# Substitutions in a nanobody designed against Cas2

The target is the bacterial CRISPR-associated endoribonuclease Cas2.

Target sequence: MLLISYDISDTKLRTRFAKFLKKFGERLQYSVFEIRNSERVLINIETQIKQYFEKKFSQNDSIIIFHMSAHCKITRYGFAKNQETDLLIL

Starting nanobody, numbered sequentially: QVQLQESGGGLVQAGGSLRLSCAASGSIAGALLLGWYRQAPGKEREFVAAIFGGTILVYADSVKGRFTISRDNAKNTVYLQMNSLKPEDTAVYYCAVVLSRRDLQPYWGQGTQVTVSS

Predicted complex (target, then binder):
């Protein structure tokens, strides 16, 4: 199982990412998805992030992938903000 | 940094219940992830349950409907209520915390043993 949390400022890019994630899982919150078939789809998701989405990020955009199945492995694409509390509400 | 200490494990018969507690050395109110994992002998550690972003509850399929994660921010404590226990639930249970998007490393407790007999 994956949890994917994102903060993407551009509305078109954010909408495209949400539509892309809907192919693999369910929206839990505005910018949070659950992907249950994580091992088979993870490579596809990360490839699209690296090849398309990350290249279009603005300075404060990020995608964080929580790999919930083994060691709580966490992968970030993009940037961390200086304001920690903003991230917990999204 | 945060230190975590689990308690409440023990021996219980199948069909029984236990409540695990995880006491944190600091505030967990703003934590990005509060979770429980378990490790059976000879197996990899596996995900059990989490509170994500303070409000979103997620469960492994094997425990859904039987286990409930909760927290008490005033006590800096995370709970796992385990009902309808099965021998397959026998494991060391670990508390995990991810504090914020700035500090994405998980912090782990020492573990508490749960043994479910037939």

All structures and changes in binding described here are computed, not measured.

## A31Y, R101W, L104Y and P106Y

In the starting binder, the first incumbent, CDR3 residue R101 hydrogen-bonds to target S5 and R76 and touches I64. Binder L104 meets target I64, I74 and R76, P106 meets target C72, and A31 has no steady partner. This mutant is predicted to lose affinity. The binder shifts, W101 makes neither hydrogen bond, and Y104 misses target I64, suggesting that the rings fit poorly together.

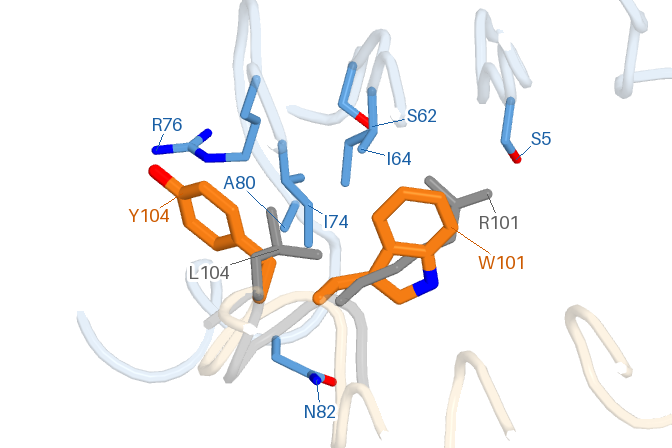
R101W and L104Y near target S5, I64 and R76, with old side chains gray, new ones orange and target residues blue. Only one of the repeated predictions is pictured each time, with dashes for its possible hydrogen bonds; a bond that most other predictions lack is treated as absent in the text.

## V98H and R101I

In CDR3, V98 rests on target I74, while R101 bonds to target S5 and R76. With these substitutions, the complex is expected to be less stable. H98 bonds to the backbone of target C72, but the binder moves, I101 forms no hydrogen bonds and L104 loses packing, which probably outweighs that gain.

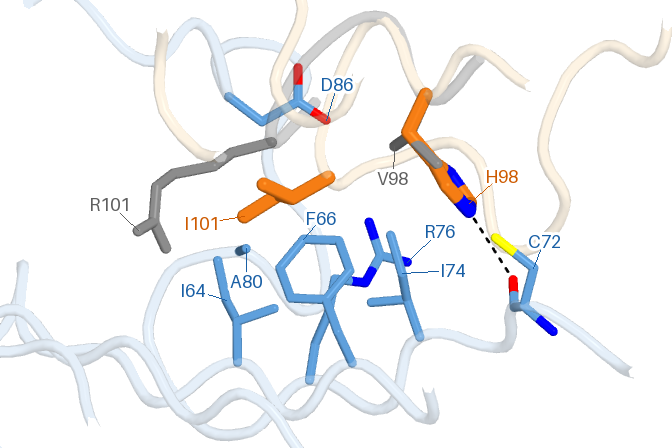
R101I and V98H near target I64, C72 and I74.

## L32W, V98F, S100Y and R101N

CDR1 residue L32 touches target F66, V98 touches target I74, R101 bonds to target S5, and S100 lacks a steady contact. The modelled hold on the target loosens. W32 spreads across target I64, F66, I74 and L88, while the pose shifts and binder L104 loses its contacts. The tryptophan may compete with L104 for the same surface.

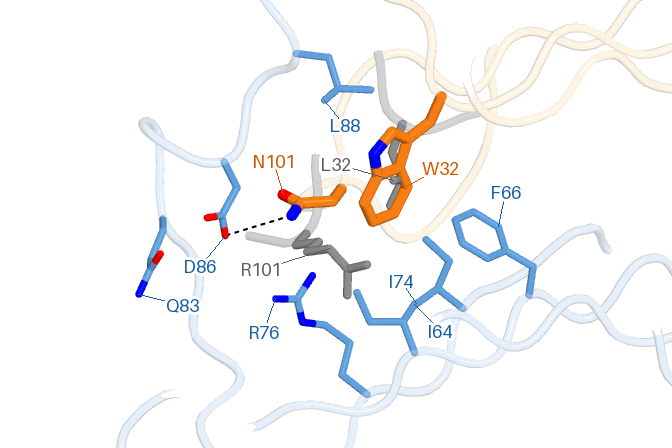
R101N and L32W near target I64, F66 and I74.

## A50G, S100G, R101K and P106S

Binder A50 grazes target M68, S100 has no steady partner, R101 bonds to target S5, and P106 lies against target C72. The predicted outcome is a large loss of binding. No reliable pose emerges, so contacts cannot explain it, although adding glycines and removing a proline could make the loops too flexible.

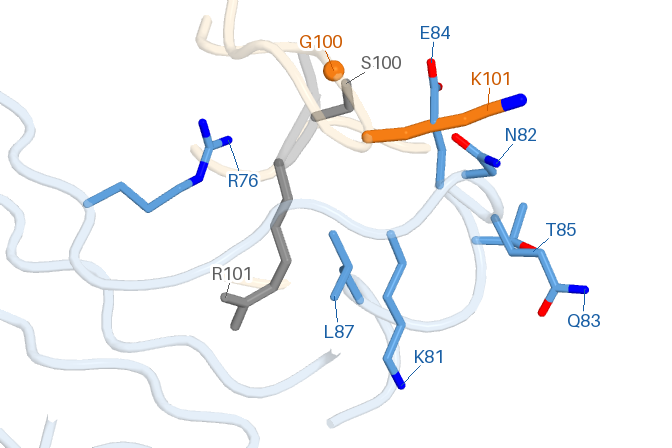
R101K and S100G, laid onto the incumbent's pose, near target R76 and N82.

## L32I and P106V

Binder L32 contacts target F66, and P106 contacts target C72. Compared with the incumbent, this mutant shows a predicted gain in affinity and replaces it. I32 keeps target F66, V106 reaches both target C72 and I74, and binder T55 gains a hydrogen bond to target Q29. Valine may cover the nonpolar patch better, though neither substitution is tested alone.

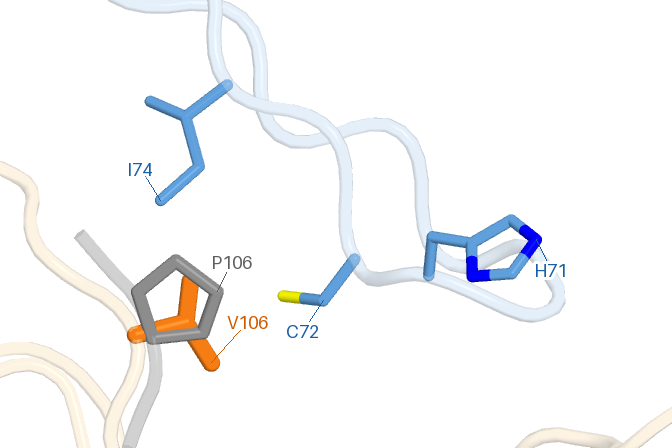
P106V near target H71, C72 and I74.

## L33F and F52L

CDR1 residue L33 touches target M68, while CDR2 residue F52 spans target L3, S5, V32 and F66. The prediction here is a large loss in affinity. F33 adds target F66 and C72, but L52 retains only target L3. Leucine probably cannot cover these strands as the flat ring does.

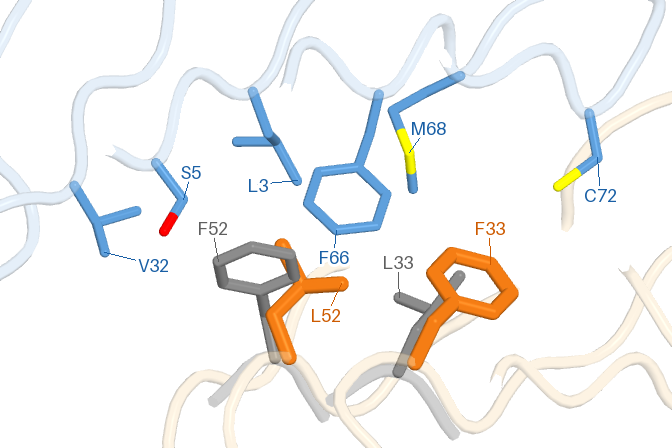
F52L and L33F near target L3, F66 and M68.

## I32V, G53V, I56N and R101N

Binder I32 touches target F66, G53 has no steady contact, and I56 meets target L28, Q29 and V32. R101 now bonds to target S62 as well as S5 and R76. The complex is predicted to be more stable, and this mutant becomes the incumbent.

In CDR2, V53 takes over target V32 while N56 hydrogen-bonds to target Q29, replacing the bond from T55. Binder V32 keeps target F66, and N101 loses both serine bonds. The CDR2 pairing of nonpolar with nonpolar and amide with amide may compensate, but the contributions cannot be separated.

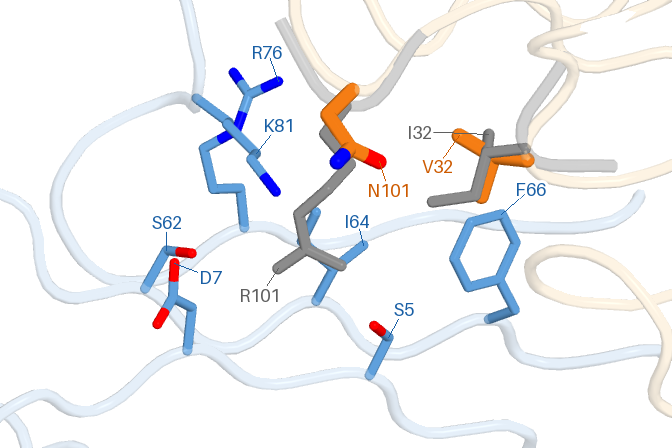
R101N and I32V near target S5, S62 and F66.

## V53S and N56L

Binder V53 covers target V32, and N56 bonds to target Q29. The computed hold loosens sharply. S53 finds no steady partner, and L56 reaches target V32 but cannot supply the side-chain hydrogen bond. This suggests that the surface prefers the nonpolar group at position 53 and the polar one at 56.

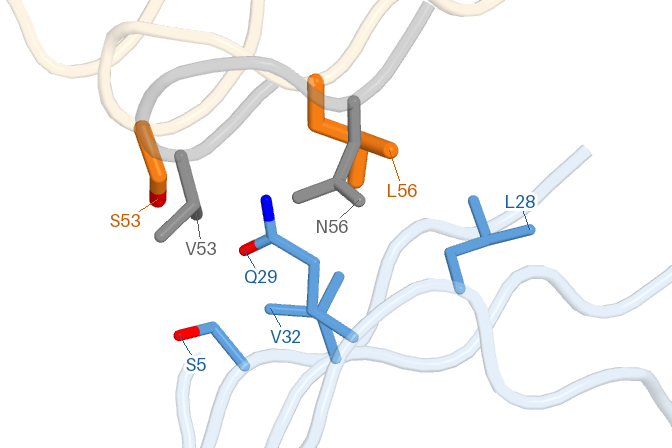
N56L and V53S near target L28, Q29 and V32.

## F52H, R102Q, D103Y and L104Y

Binder F52 covers the patch around target L3, R102 contacts target R76 and N82, and L104 meets target I64, I74 and R76. Binder D103 has no steady partner. The computed outcome is a large loss of binding. The pose is too uncertain to assign contacts, though polar histidine may suit that patch poorly.

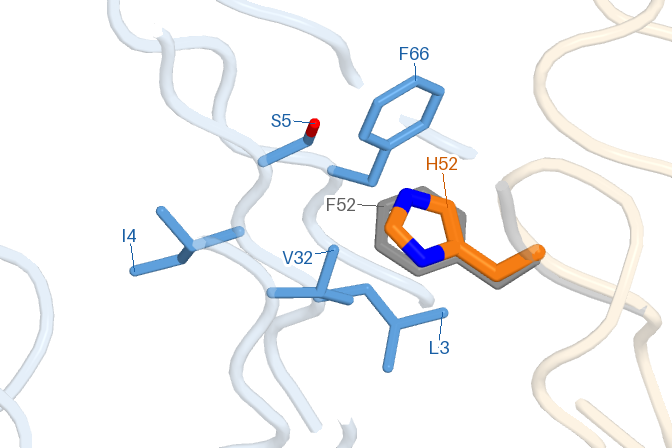
F52H, laid onto the incumbent's pose, near target L3, V32 and F66.

## V32L, T55G, N56I and N101F

Binder V32 touches target F66, N56 bonds to target Q29, N101 contacts target I64 and R76, and T55 lacks a steady partner. Relative to the incumbent, predicted affinity falls steeply. F101 adds target Q83, but L32 only grazes target F66, I56 lacks the hydrogen bond, and V53 leaves target V32. Disruption of the CDR2 pair again seems a likely contributor.

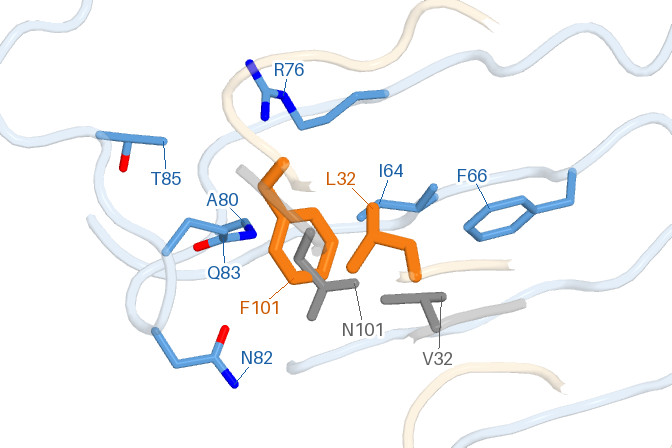
N101F and V32L near target I64, F66 and Q83.

## F52L, N56L, Y59F and N101D

Binder F52 covers the target L3 patch, N56 bonds to target Q29, the Y59 backbone bonds to target R36, and N101 touches target I64. The prediction points to lower affinity. In a shifted pose, L52 keeps only target L3 and F66, both of those bonds disappear, and D101 leaves target I64. Any of these losses could contribute.

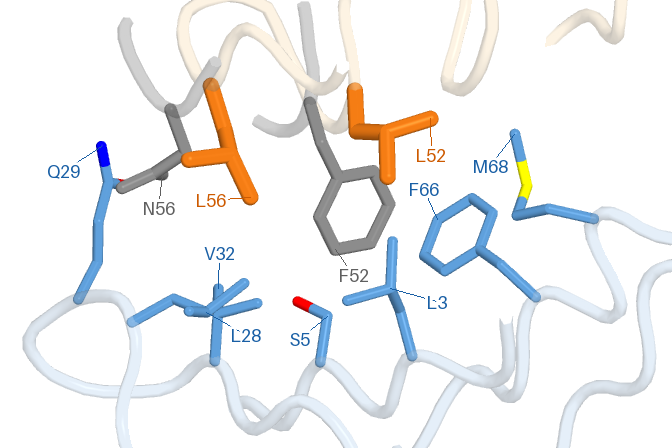
F52L and N56L near target L3, Q29 and F66.

## L34T, T55Y, N101I and V106L

Binder L34 and T55 lack steady contacts, N101 meets target I64 and R76, and V106 bridges target C72 and I74. The mutant complex is expected to be much less stable. I101 preserves its contacts, while L106 loses target I74 and R102 loses target N82. These modest changes do not readily explain so large a drop.

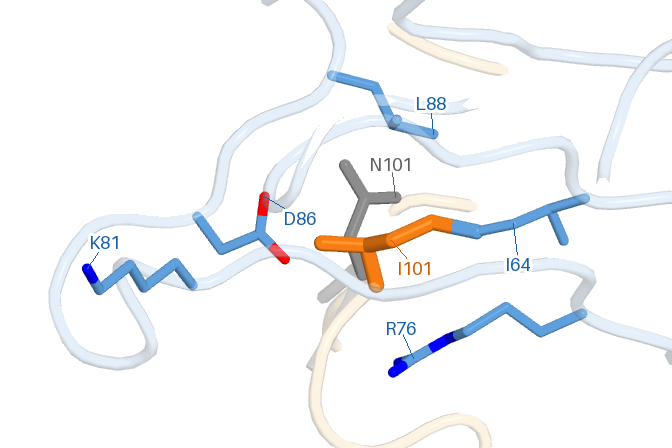
N101I near target I64 and R76.

## L33A and T55E

Binder L33 now lies against target F66 and M68, whereas T55 has no steady partner. The predicted hold weakens greatly. No dependable pose results, but alanine is plausibly too short to reach this hydrophobic pair, and the added charge may also matter.

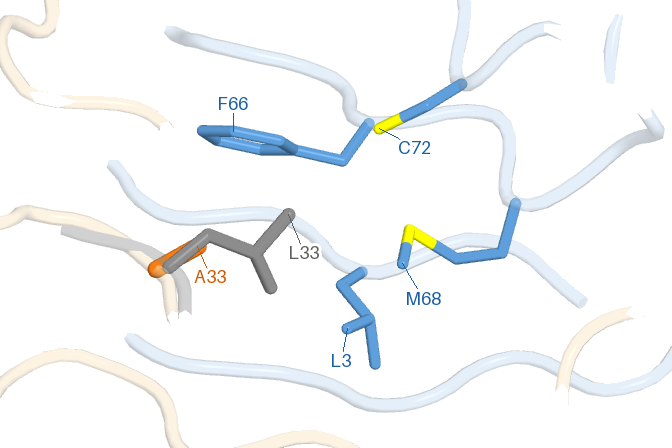
L33A, laid onto the incumbent's pose, near target F66 and M68.

## F52V, V58I, Y59K and R102W

Binder F52 and V58 share target L3, Y59 bonds to target R36, and R102 contacts target R76 and N82. The modelled result is a large loss of binding. The binder shifts: V52 keeps only target F66, I58 trades target M1 for L28, K59 disengages and W102 merely brushes the target. V53 and N56 also lose contacts, suggesting that CDR2 is unseated.

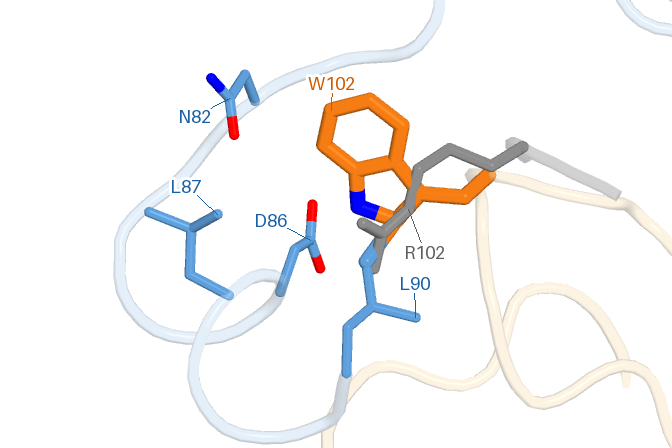
R102W, with the old binder laid onto the new pose, near target N82, D86 and L87.

## F52L and D103I

Binder F52 contacts target L3, I4, S5, V32 and F66, while D103 has no steady partner. Against the incumbent, this mutant shows far lower predicted affinity. It cannot be placed reliably, but loss of the ring is a likely cause, since every mutant replacing F52 fares worse.

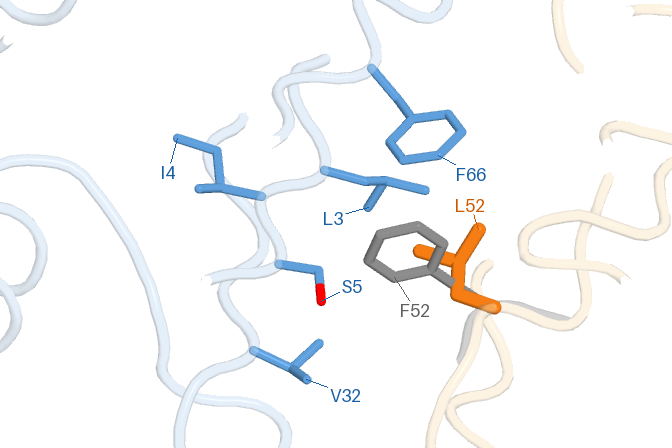
F52L, laid onto the incumbent's pose, near target L3, V32 and F66.

## V32I and N101R

Binder V32 touches target F66, and N101 contacts target I64 and R76. The prediction is a gain in affinity, making this mutant the incumbent. I32 keeps target F66, and R101 recovers hydrogen bonds to target S5 and S62, although R102 loses its backbone bond to target R76. Arginine's reach and multiple donors probably help, and isoleucine may contribute too.

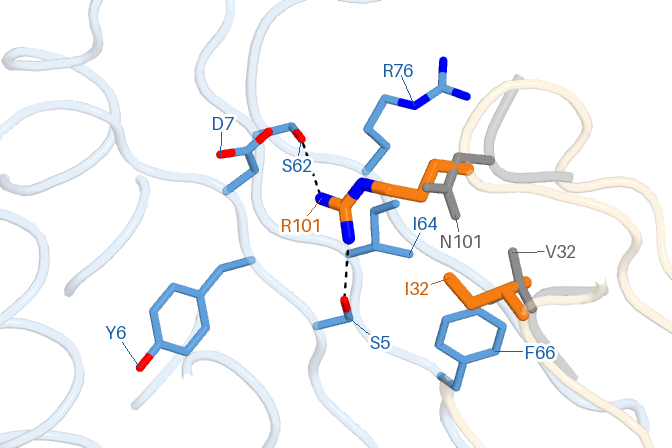
N101R and V32I near target S5, S62 and F66.

## L104W and V106L

Binder L104 rests on target I64, I74 and R76, and V106 on target C72 and I74. With both substitutions, the complex is predicted to be far less stable. No trustworthy pose is available, but two larger side chains may crowd each other over target I74.

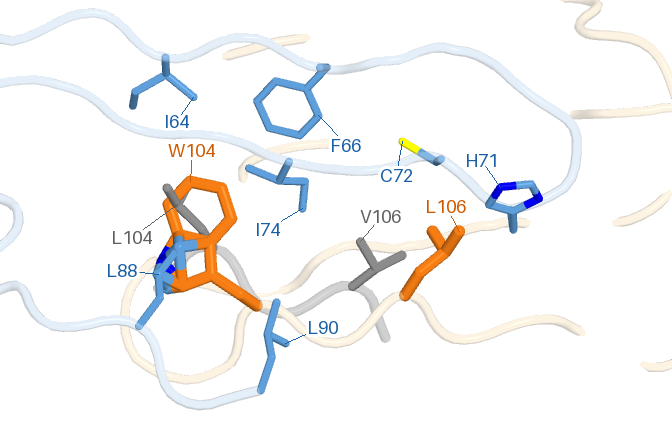
L104W and V106L near target I64, C72 and I74.

## L33E and R101F

Binder L33 contacts target F66 and M68, and R101 bonds to target S5 and S62. The modelled hold loosens greatly. The pose is uncertain, but glutamate would likely bring charge onto a nonpolar surface, and phenylalanine cannot replace the serine bonds.

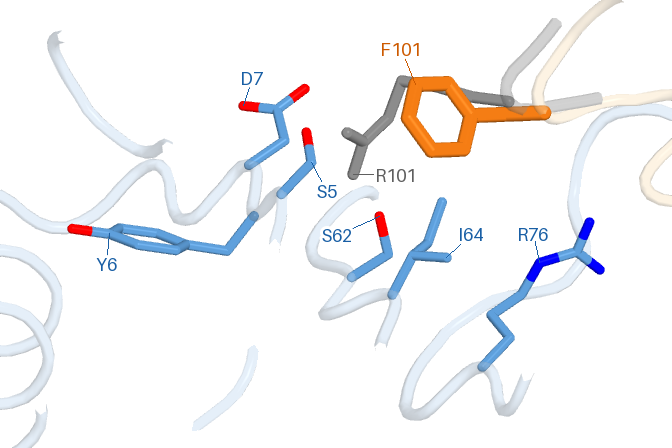
R101F, laid onto the incumbent's pose, near target S5, S62 and I64.

## The final design and what the predictions favor

The best design is the incumbent produced by V32I and N101R. It differs from the start by L32I, G53V, I56N and P106V, and is predicted to bind far better.

Final sequence: QVQLQESGGGLVQAGGSLRLSCAASGSIAGAILLGWYRQAPGKEREFVAAIFVGTNLVYADSVKGRFTISRDNAKNTVYLQMNSLKPEDTAVYYCAVVLSRRDLQVYWGQGTQVTVSS

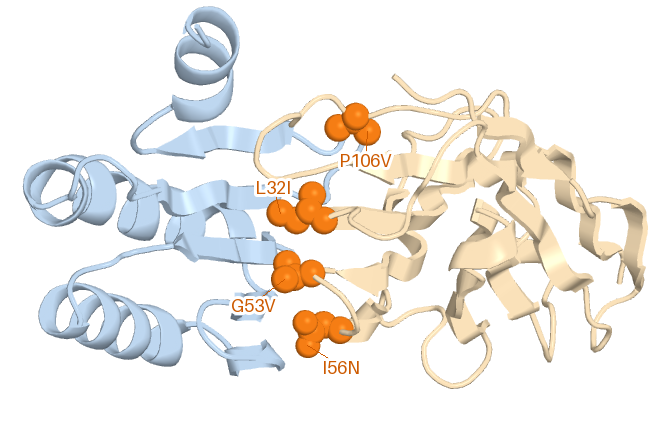
The final complex, with the target pale blue, the binder pale orange and side chains that differ from the start as orange spheres.

The predictions favor closely fitted hydrophobic side chains across the target's strands: binder F52 over target L3, V32 and F66, and binder L33 against target F66 and M68. Around target I64, F66, C72 and I74, they favor aliphatic residues, namely binder I32, V98, L104 and V106. The binder's framework extends this surface through Y37, F47 and W108, and its D61 forms a salt bridge with target R36, though none of these is varied.

The favored polar contacts join binder N56 to target Q29, with V53 covering target V32 alongside, and binder R101 to target S5 and S62. Asparagine is also tolerated at binder position 101.

The predictions disfavor removing the ring at binder position 52, shortening or charging 33, exchanging the polarities of 53 and 56, and enlarging 98, 104 or 106. Because every mutant combines substitutions, these single-position preferences remain inferences.